Target, the GreA/GreB family transcription elongation factor of Orenia marismortui: MVDKVELGCKVKLKDLIIELEHDYRIVDENMQDIKKQNFSYKSPFGQAVLGARKGEIVEVKSEAGIIKYKVLDIFER

Starting binder, a nanobody of 125 residues: QVQLQESGGGLVQAGGSLRLSCAASGRTDSLYYMGWFRQAPGKEREFVATINLSSGSTYYTDSVKGRFTISRDNAKNTVYLQMNSLKPDDTAVYYCAAVDEDVNPTLIFFMLKYWGQGTQVTVSS

The predicted pose of the binder on its target:
């Protein structure tokens, strides 16, 4: 059981703009596949979510604006 | 290839209304979402509203809920943003944008492919 988001984790986030939950995975640098919800740990998404704990709100800066997520759950794989 | 053209911006007094239009041309049958974003001077671009073109599902940022309505006219390949009870804080350039992938709406911010040139909305007190 992990208590913070690490490389390789799957995370359940609530998108606070769209108000929907979804699962995302933090992956290694060359494994990013946004359509499969796999984000590189070096991406703005990865950098914002790494180290976050359940219940925290994180902000991701994108070219279309800032996205806010609430961390609902963290899974080791 | 898709082109987006906004219209309907202008100057309006606080409390007034405007309707923005975004007409899509080209391969419009490839589009799954269209939406509105805005950027005020010196601020980051922010999400306003989006609509799933197949289901009609709509999503809004909190600051516009109850005041703005996004809608679509499939026959004209056009989406609209009806903006009521306008406030000076709504002053911005409004951009239309579109996604040509059938994705979960939580991915929209990462999948925006087409952008319009923007239309200015100015709300005076």

The site on the target combined strands, loops and a helix. Its nonpolar surface included Ile34, Phe39, Phe45, Val60 and Ile67, along with a stretch formed by Ile17, Ile18 and Leu20. Among these lay the polar groups of the target's Asp15, His22, Tyr24, Lys35, Gln37 and Tyr69.

The starting nanobody engaged this surface mainly through its third complementarity-determining loop, CDR3. Its Phe109 and Phe110 both rested on target Ile67, its Glu101 paired with target Lys35, and several framework side chains gathered around target Ala64. Numbering runs sequentially along each chain, so every residue above 100 is the binder's.

All structures and outcomes described here were predicted by a model, and none was measured. Each design was made from the running best, initially the starting nanobody, and its changes were carried forward only if the prediction improved.

Relative to the running best, F110I/L112F was predicted to disfavor complex formation. In CDR3, Phe110 had lain against target Ile34, Phe39 and Ile67. Isoleucine kept Ile67 but exchanged the others for Phe45, Val60 and Ser62, while Phe112 only grazed target Glu63. Framework salt bridges to target Lys61 and Glu19 also disappeared, suggesting that the binder had settled into a less favorable position.

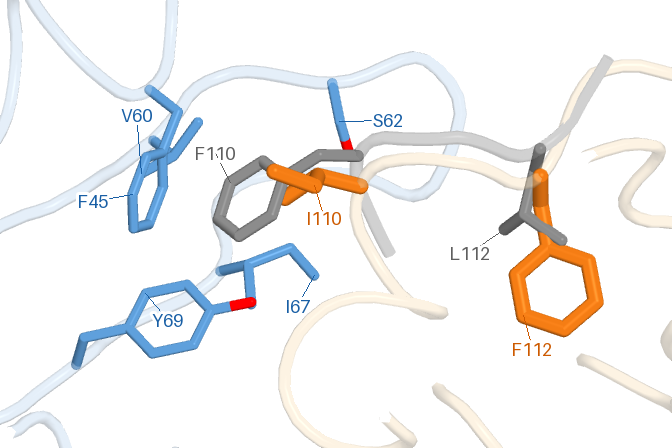
F110I/L112F near target Phe45, Val60, Ser62 and Ile67, with the old binder laid onto the new pose, old side chains gray, new ones orange and target residues blue. Each close-up shows one of several predicted models, with close polar atoms joined by dashes; some don't hold up in repeat predictions, and the text doesn't count them.

For L107S/F109R, the prediction was poorer binding. Ser107 made a hydrogen bond to target Gln37, where leucine had packed, and Arg109 formed a salt bridge with target Asp15 while giving up Ile17. Polar groups must shed water to pair at an interface, and these pairings may not have repaid that cost and the lost nonpolar contact.

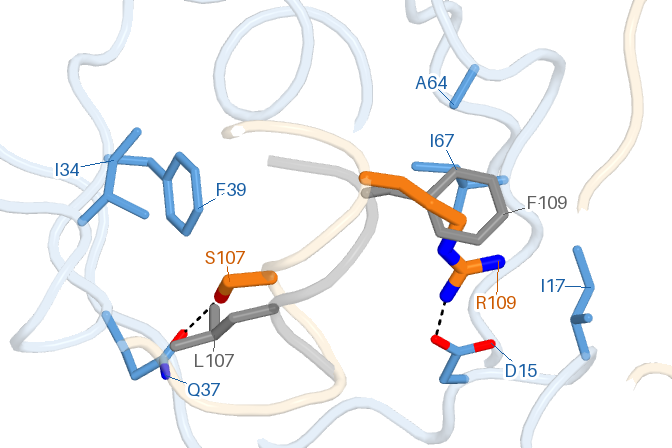
L107S/F109R among target Asp15, Ile17, Gln37 and Ile67.

Judged against the running best, the modelled hold of Y59M/F110A was far looser. In the binder's CDR2, Met59 touched target Ile18 as tyrosine had. Ala110, however, lost target Ile34 and Phe39 and scarcely reached Ile67. Replacing a ring with a methyl group probably left this hydrophobic surface poorly covered.

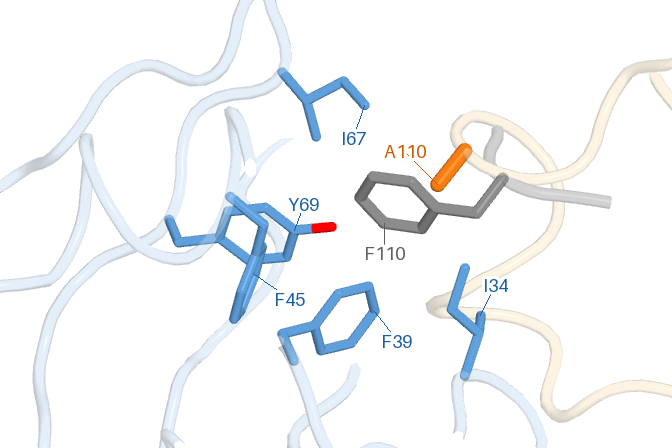
F110A beside target Ile34, Phe39 and Ile67.

L107Q/F110I was computed to make complex formation less favorable. Gln107 lay against target Tyr24, Phe39 and Phe45 instead of Gln37, and Ile110 again left Ile34 and Phe39 for Phase45's neighborhood, touching that ring and Val60. Salt bridges to target Glu19, Lys35 and Lys61 were lost, and the rearranged packing apparently did not compensate.

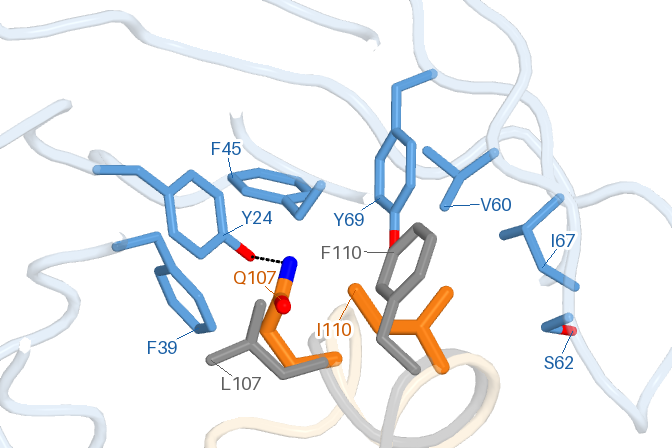
L107Q/F110I near target Tyr24, Phe39, Phe45 and Val60, with the old binder laid onto the new pose.

The predicted result of L107T/F109T was much poorer binding. Thr107 met target Tyr24 and Phe39 in place of Gln37. Thr109 retained target Ala64 and Ile67 but no longer reached Ile17, which suggested that a short, branched side chain could not span the surface covered by the ring.

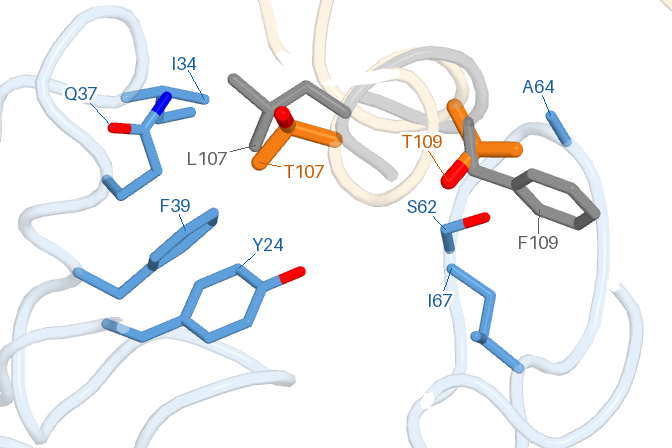
L107T/F109T among target Tyr24, Phe39, Ala64 and Ile67.

With N104P/P105M, the modelled hold on the target was firmer, and this design became the running best. Pro104 gave up the steady contact that asparagine had made with target His22. Met105, though, settled onto target Ile18 and Leu20, which the old proline had only brushed, and Phe110 gained target Phe45. The flexible nonpolar methionine plausibly suited that aliphatic stretch, while the relocated proline may have restrained the loop. Their contributions could not be separated.

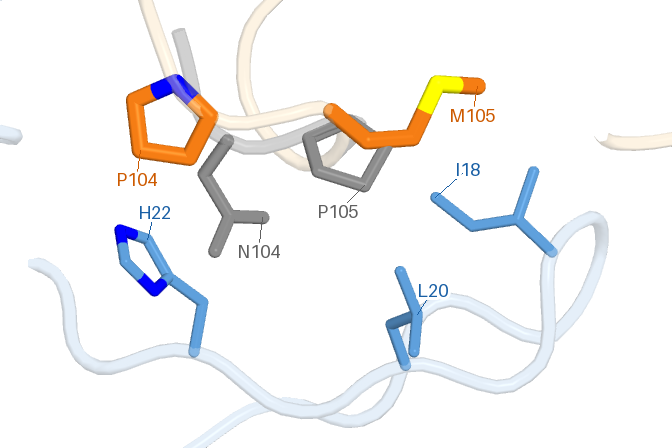
N104P/P105M beside target Ile18, Leu20 and His22.

Relative to the new running best, L107F/F110Y was predicted to disfavor complex formation strongly. Phe107 kept target Gln37 but traded Lys35 and Phe39 for His22 and Tyr24. Tyr110 gained a hydrogen bond to target Tyr69 while losing Phe45 and Val60. Enlarging two nearby side chains at once may have kept the loop from seating fully.

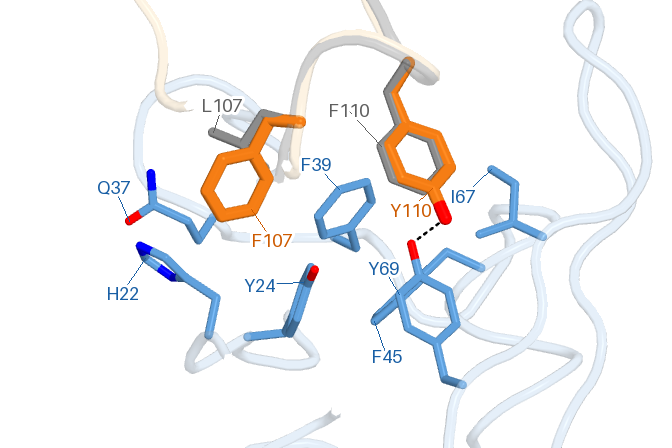
L107F/F110Y among target His22, Tyr24, Phe39 and Tyr69.

V103W/F109V gave much poorer predicted binding. Trp103 added target Ile34 to the Lys35 contact that valine had made. Val109, by contrast, lost target Ile17 and Ala64 and retained only Ile67. As with threonine, insufficient reach at position 109 was a likely cause, although the bulky tryptophan could also have contributed.

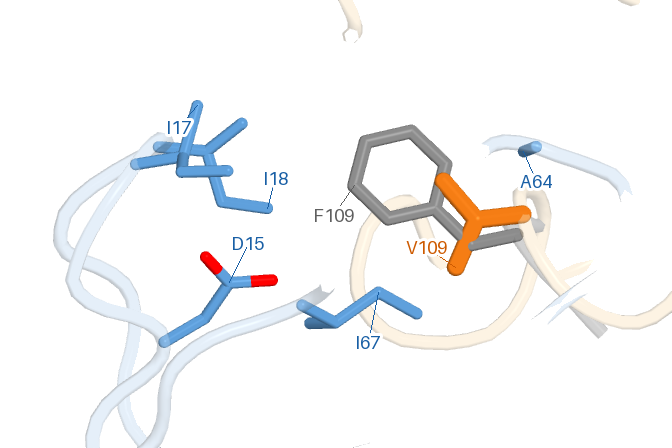
F109V near target Ile17, Ala64 and Ile67.

The computed hold of F109Y/M111F was firmer than that of the running best, and both changes were kept. Tyr109 preserved the ring's contacts with target Ile17, Ala64 and Ile67 and added a hydrogen bond to Asp15. Phe111 touched target Lys35 as well as the Ile34 that methionine had covered. Tyrosine seemed well matched to a nonpolar patch bordered by a carboxylate because, unlike arginine, it engaged the acid without surrendering Ile17.

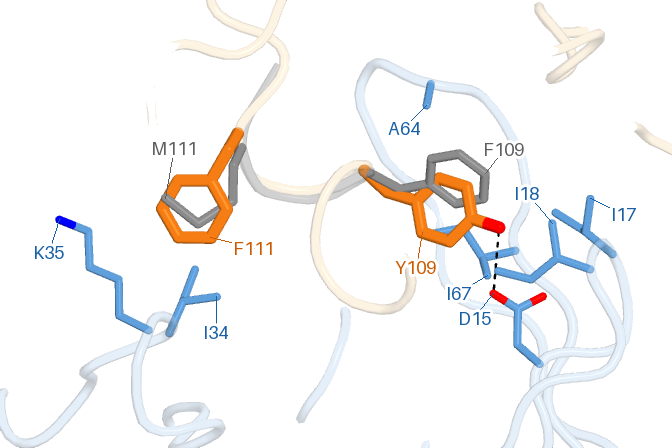
F109Y/M111F among target Asp15, Ile17, Ile34, Lys35 and Ile67.

Y33W/L107T was expected to disfavor association relative to this running best. The binder's position 33, in CDR1, made no lasting target contact with either ring. Thr107 again moved from target Gln37 to Tyr24 and Phe39, while Phe110 lost Phe39 and Phe111 lost target Lys35. This disturbance of neighboring packing may have outweighed new hydrogen bonds from Thr106.

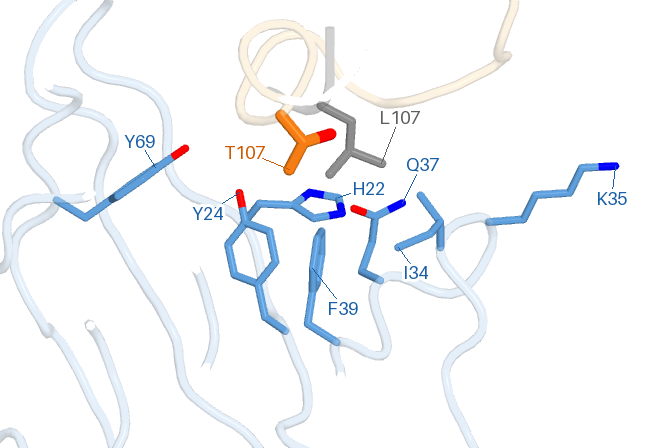
L107T beside target Tyr24, Gln37 and Phe39.

For L107E/Y109I, the computed verdict was far poorer binding. The complex could not be modelled with confidence, so no contacts could explain the result. On chemical grounds alone, the changes put a charge where leucine had met target Gln37 and removed the ring and hydroxyl that had engaged target Asp15.

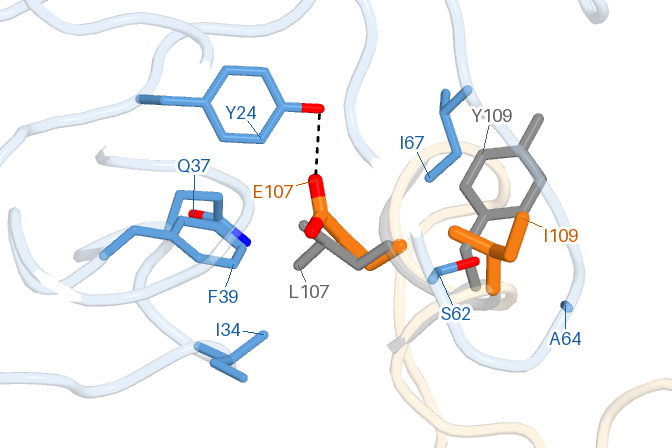
L107E/Y109I with target Gln37, Phe39, Ala64 and Ile67.

Against the running best, M105L/T106L had a much looser predicted hold. Leu105 kept target Ile18 and added Leu20. Leu106 spread over target Leu13, Asp15, His22, Tyr24 and Tyr69, whereas threonine had touched Leu20 and His22. Meanwhile, Glu101 lost its salt bridge to target Lys35, and Leu107 left target Gln37. The larger residue at 106 may have gained its contacts by displacing the rest of the loop.

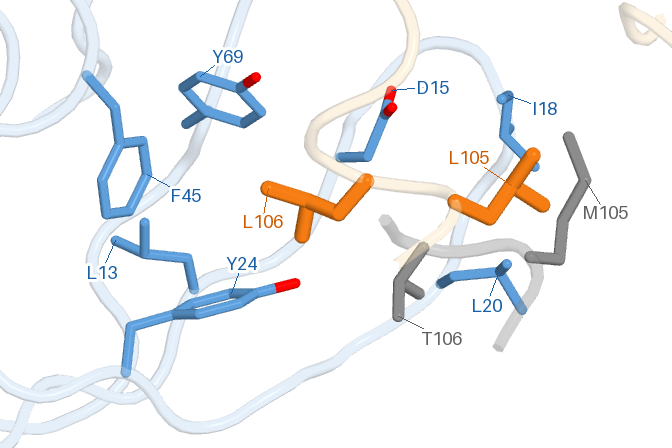
M105L/T106L among target Leu13, Asp15, Ile18, Leu20 and Tyr69.

In the model, P104R/F111N strongly disfavored complex formation. Arg104 stayed against target His22, where proline lay in the running best, and added a hydrogen bond to it. Asn111 lost target Lys35 and only skimmed Ile34. A small amide is a poor cover for an aliphatic side chain, making position 111 a plausible source of the loss, together with removal of the proline's restraint.

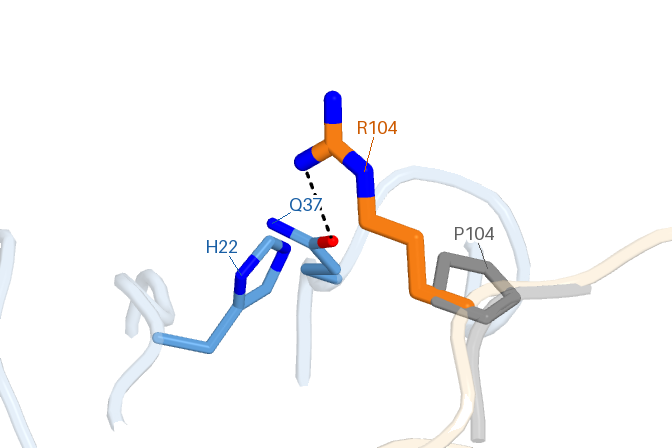
P104R beside target His22 and Gln37.

The prediction for M105F/L112Y was much weaker binding. Methionine had rested on target Ile18 and leucine on target Ala64, but their aromatic replacements made only glancing contact, and Tyr109 also lost Ala64. Rigid rings seemed to fit these positions less readily than aliphatic chains.

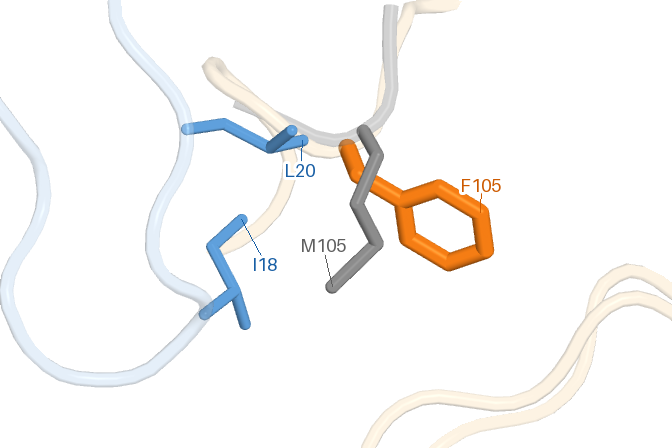
M105F beside target Ile18 and Leu20.

E101Y/Y109V was modelled to hold the target far more loosely than the running best did. Tyr101 replaced the salt bridge to target Lys35 with a hydrogen bond. Val109 again touched only target Ile67, forfeiting Asp15, Ile17 and Ala64. Both the lost charge pair and the lost ring could have mattered.

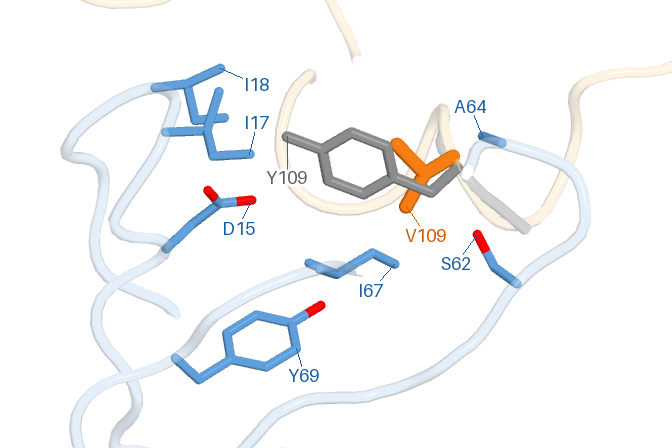
Y109V near target Asp15, Ile17, Ala64 and Ile67.

F110Y/F111L was predicted to favor complex formation, and it became the running best. Tyr110 kept target Ile34 and Phe39, exchanged Ile67 for Phe45, Val60 and Ser62, and hydrogen-bonded to Tyr69. The smaller Leu111 retained target Ile34, while Val103 took up contact with Lys35. F110Y had made the same hydrogen bond in the unfavorable design with L107F, but without reaching Phe45 or Val60. Its value therefore appeared to depend on neighbors that allowed the ring to seat.

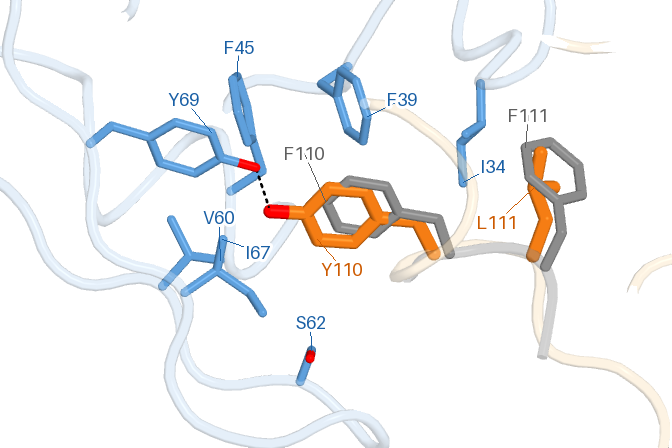
F110Y/F111L among target Ile34, Phe39, Phe45, Val60 and Tyr69.

P104T/Y110F came out with poorer predicted binding. Phe110 preserved the tyrosine's packing and added target Ile67, but could not hydrogen-bond to Tyr69. Thr104 made only faint contact with target His22, on which proline had rested. The result was consistent with a useful hydroxyl at 110, a useful proline at 104, or both.

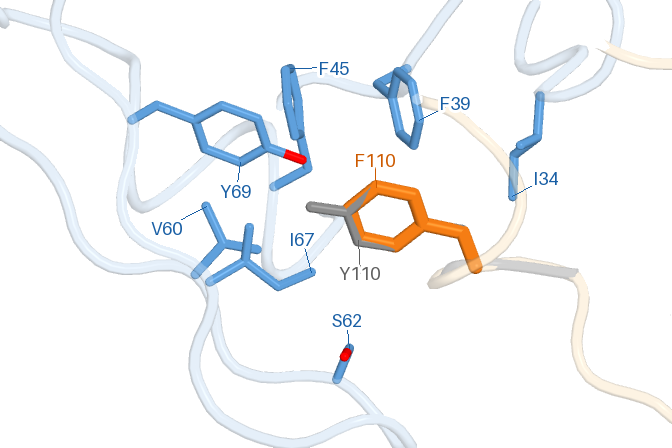
Y110F among target Phe39, Phe45, Ile67 and Tyr69.

Judged against the running best, the computed hold of P104N/Y109F was far looser. Both changes restored starting residues. Asn104 still touched target His22, but Phe109 lost the hydrogen bond to target Asp15 and its packing against Asp15 and Ile17. The hydroxyl may have helped to position the whole ring, although a more flexible backbone at 104 could have shared the blame.

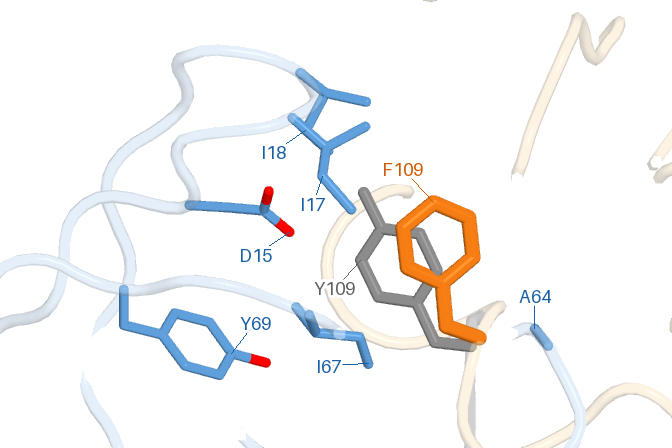
Y109F near target Asp15, Ile17, Ala64 and Ile67.

Y59L/Y110L was predicted to make complex formation much less favorable. The binder's residue 59 shifted from target Leu20 to Ile18. Leu110 touched target Phe39, Phe45 and Ile67 but lost Ile34, Val60, Ser62 and the bond to Tyr69. The links from Glu101 to target Lys35 and from Tyr109 to target Asp15 also broke, suggesting that the disturbance had spread along CDR3.

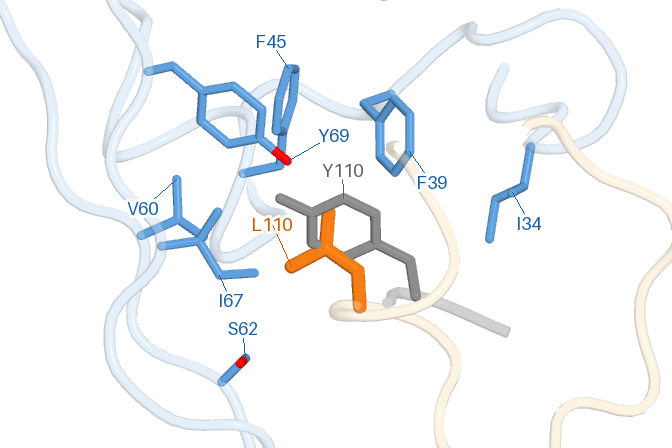
Y110L among target Ile34, Phe39, Phase45 and Tyr69.

The best design overall was thus the one reached with F110Y/F111L. It differed from the start by N104P/P105M/F109Y/F110Y/M111L, had a confidently modelled interface, and was predicted to bind far better than the starting nanobody.

Final sequence: QVQLQESGGGLVQAGGSLRLSCAASGRTDSLYYMGWFRQAPGKEREFVATINLSSGSTYYTDSVKGRFTISRDNAKNTVYLQMNSLKPDDTAVYYCAAVDEDVPMTLIYYLLKYWGQGTQVTVSS

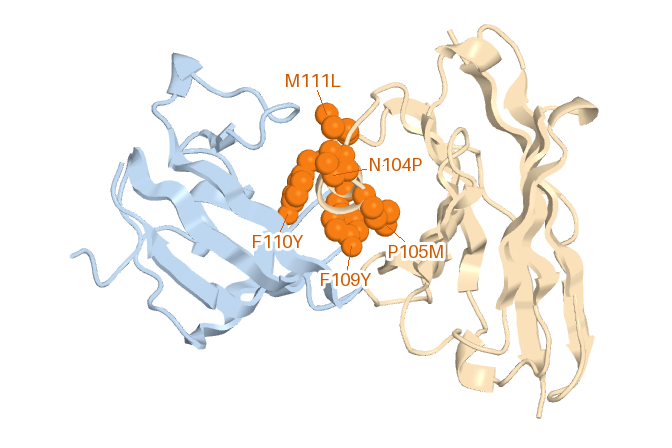
The whole final complex, with the target pale blue, the binder pale orange and side chains that differ from the start shown as orange spheres.

Because changes always came in pairs, the preferences of single positions remained inferences. Above all, the predictions favored adjacent tyrosines in CDR3, each covering nonpolar surface and meeting a polar partner. Tyr109 spanned target Ile17, Ala64 and Ile67 and bonded to Asp15. Tyr110 lay among target Ile34, Phe39, Phe45 and Val60 and bonded to Tyr69. Around them, the favored binder had an acid at 101 for target Lys35, proline at 104, a flexible nonpolar chain at 105 for target Ile18, a compact threonine at 106, and leucines at 107, 111 and 112.

The predictions argued against small or aliphatic replacements at 109 and 110, a small polar residue at 111, and added bulk at 106 or rings at 105 and 112. Every design that replaced Leu107 also fared worse. New hydrogen bonds or broader contact were not sufficient in themselves, and appeared to help when the central rings and their neighbors stayed seated on the target.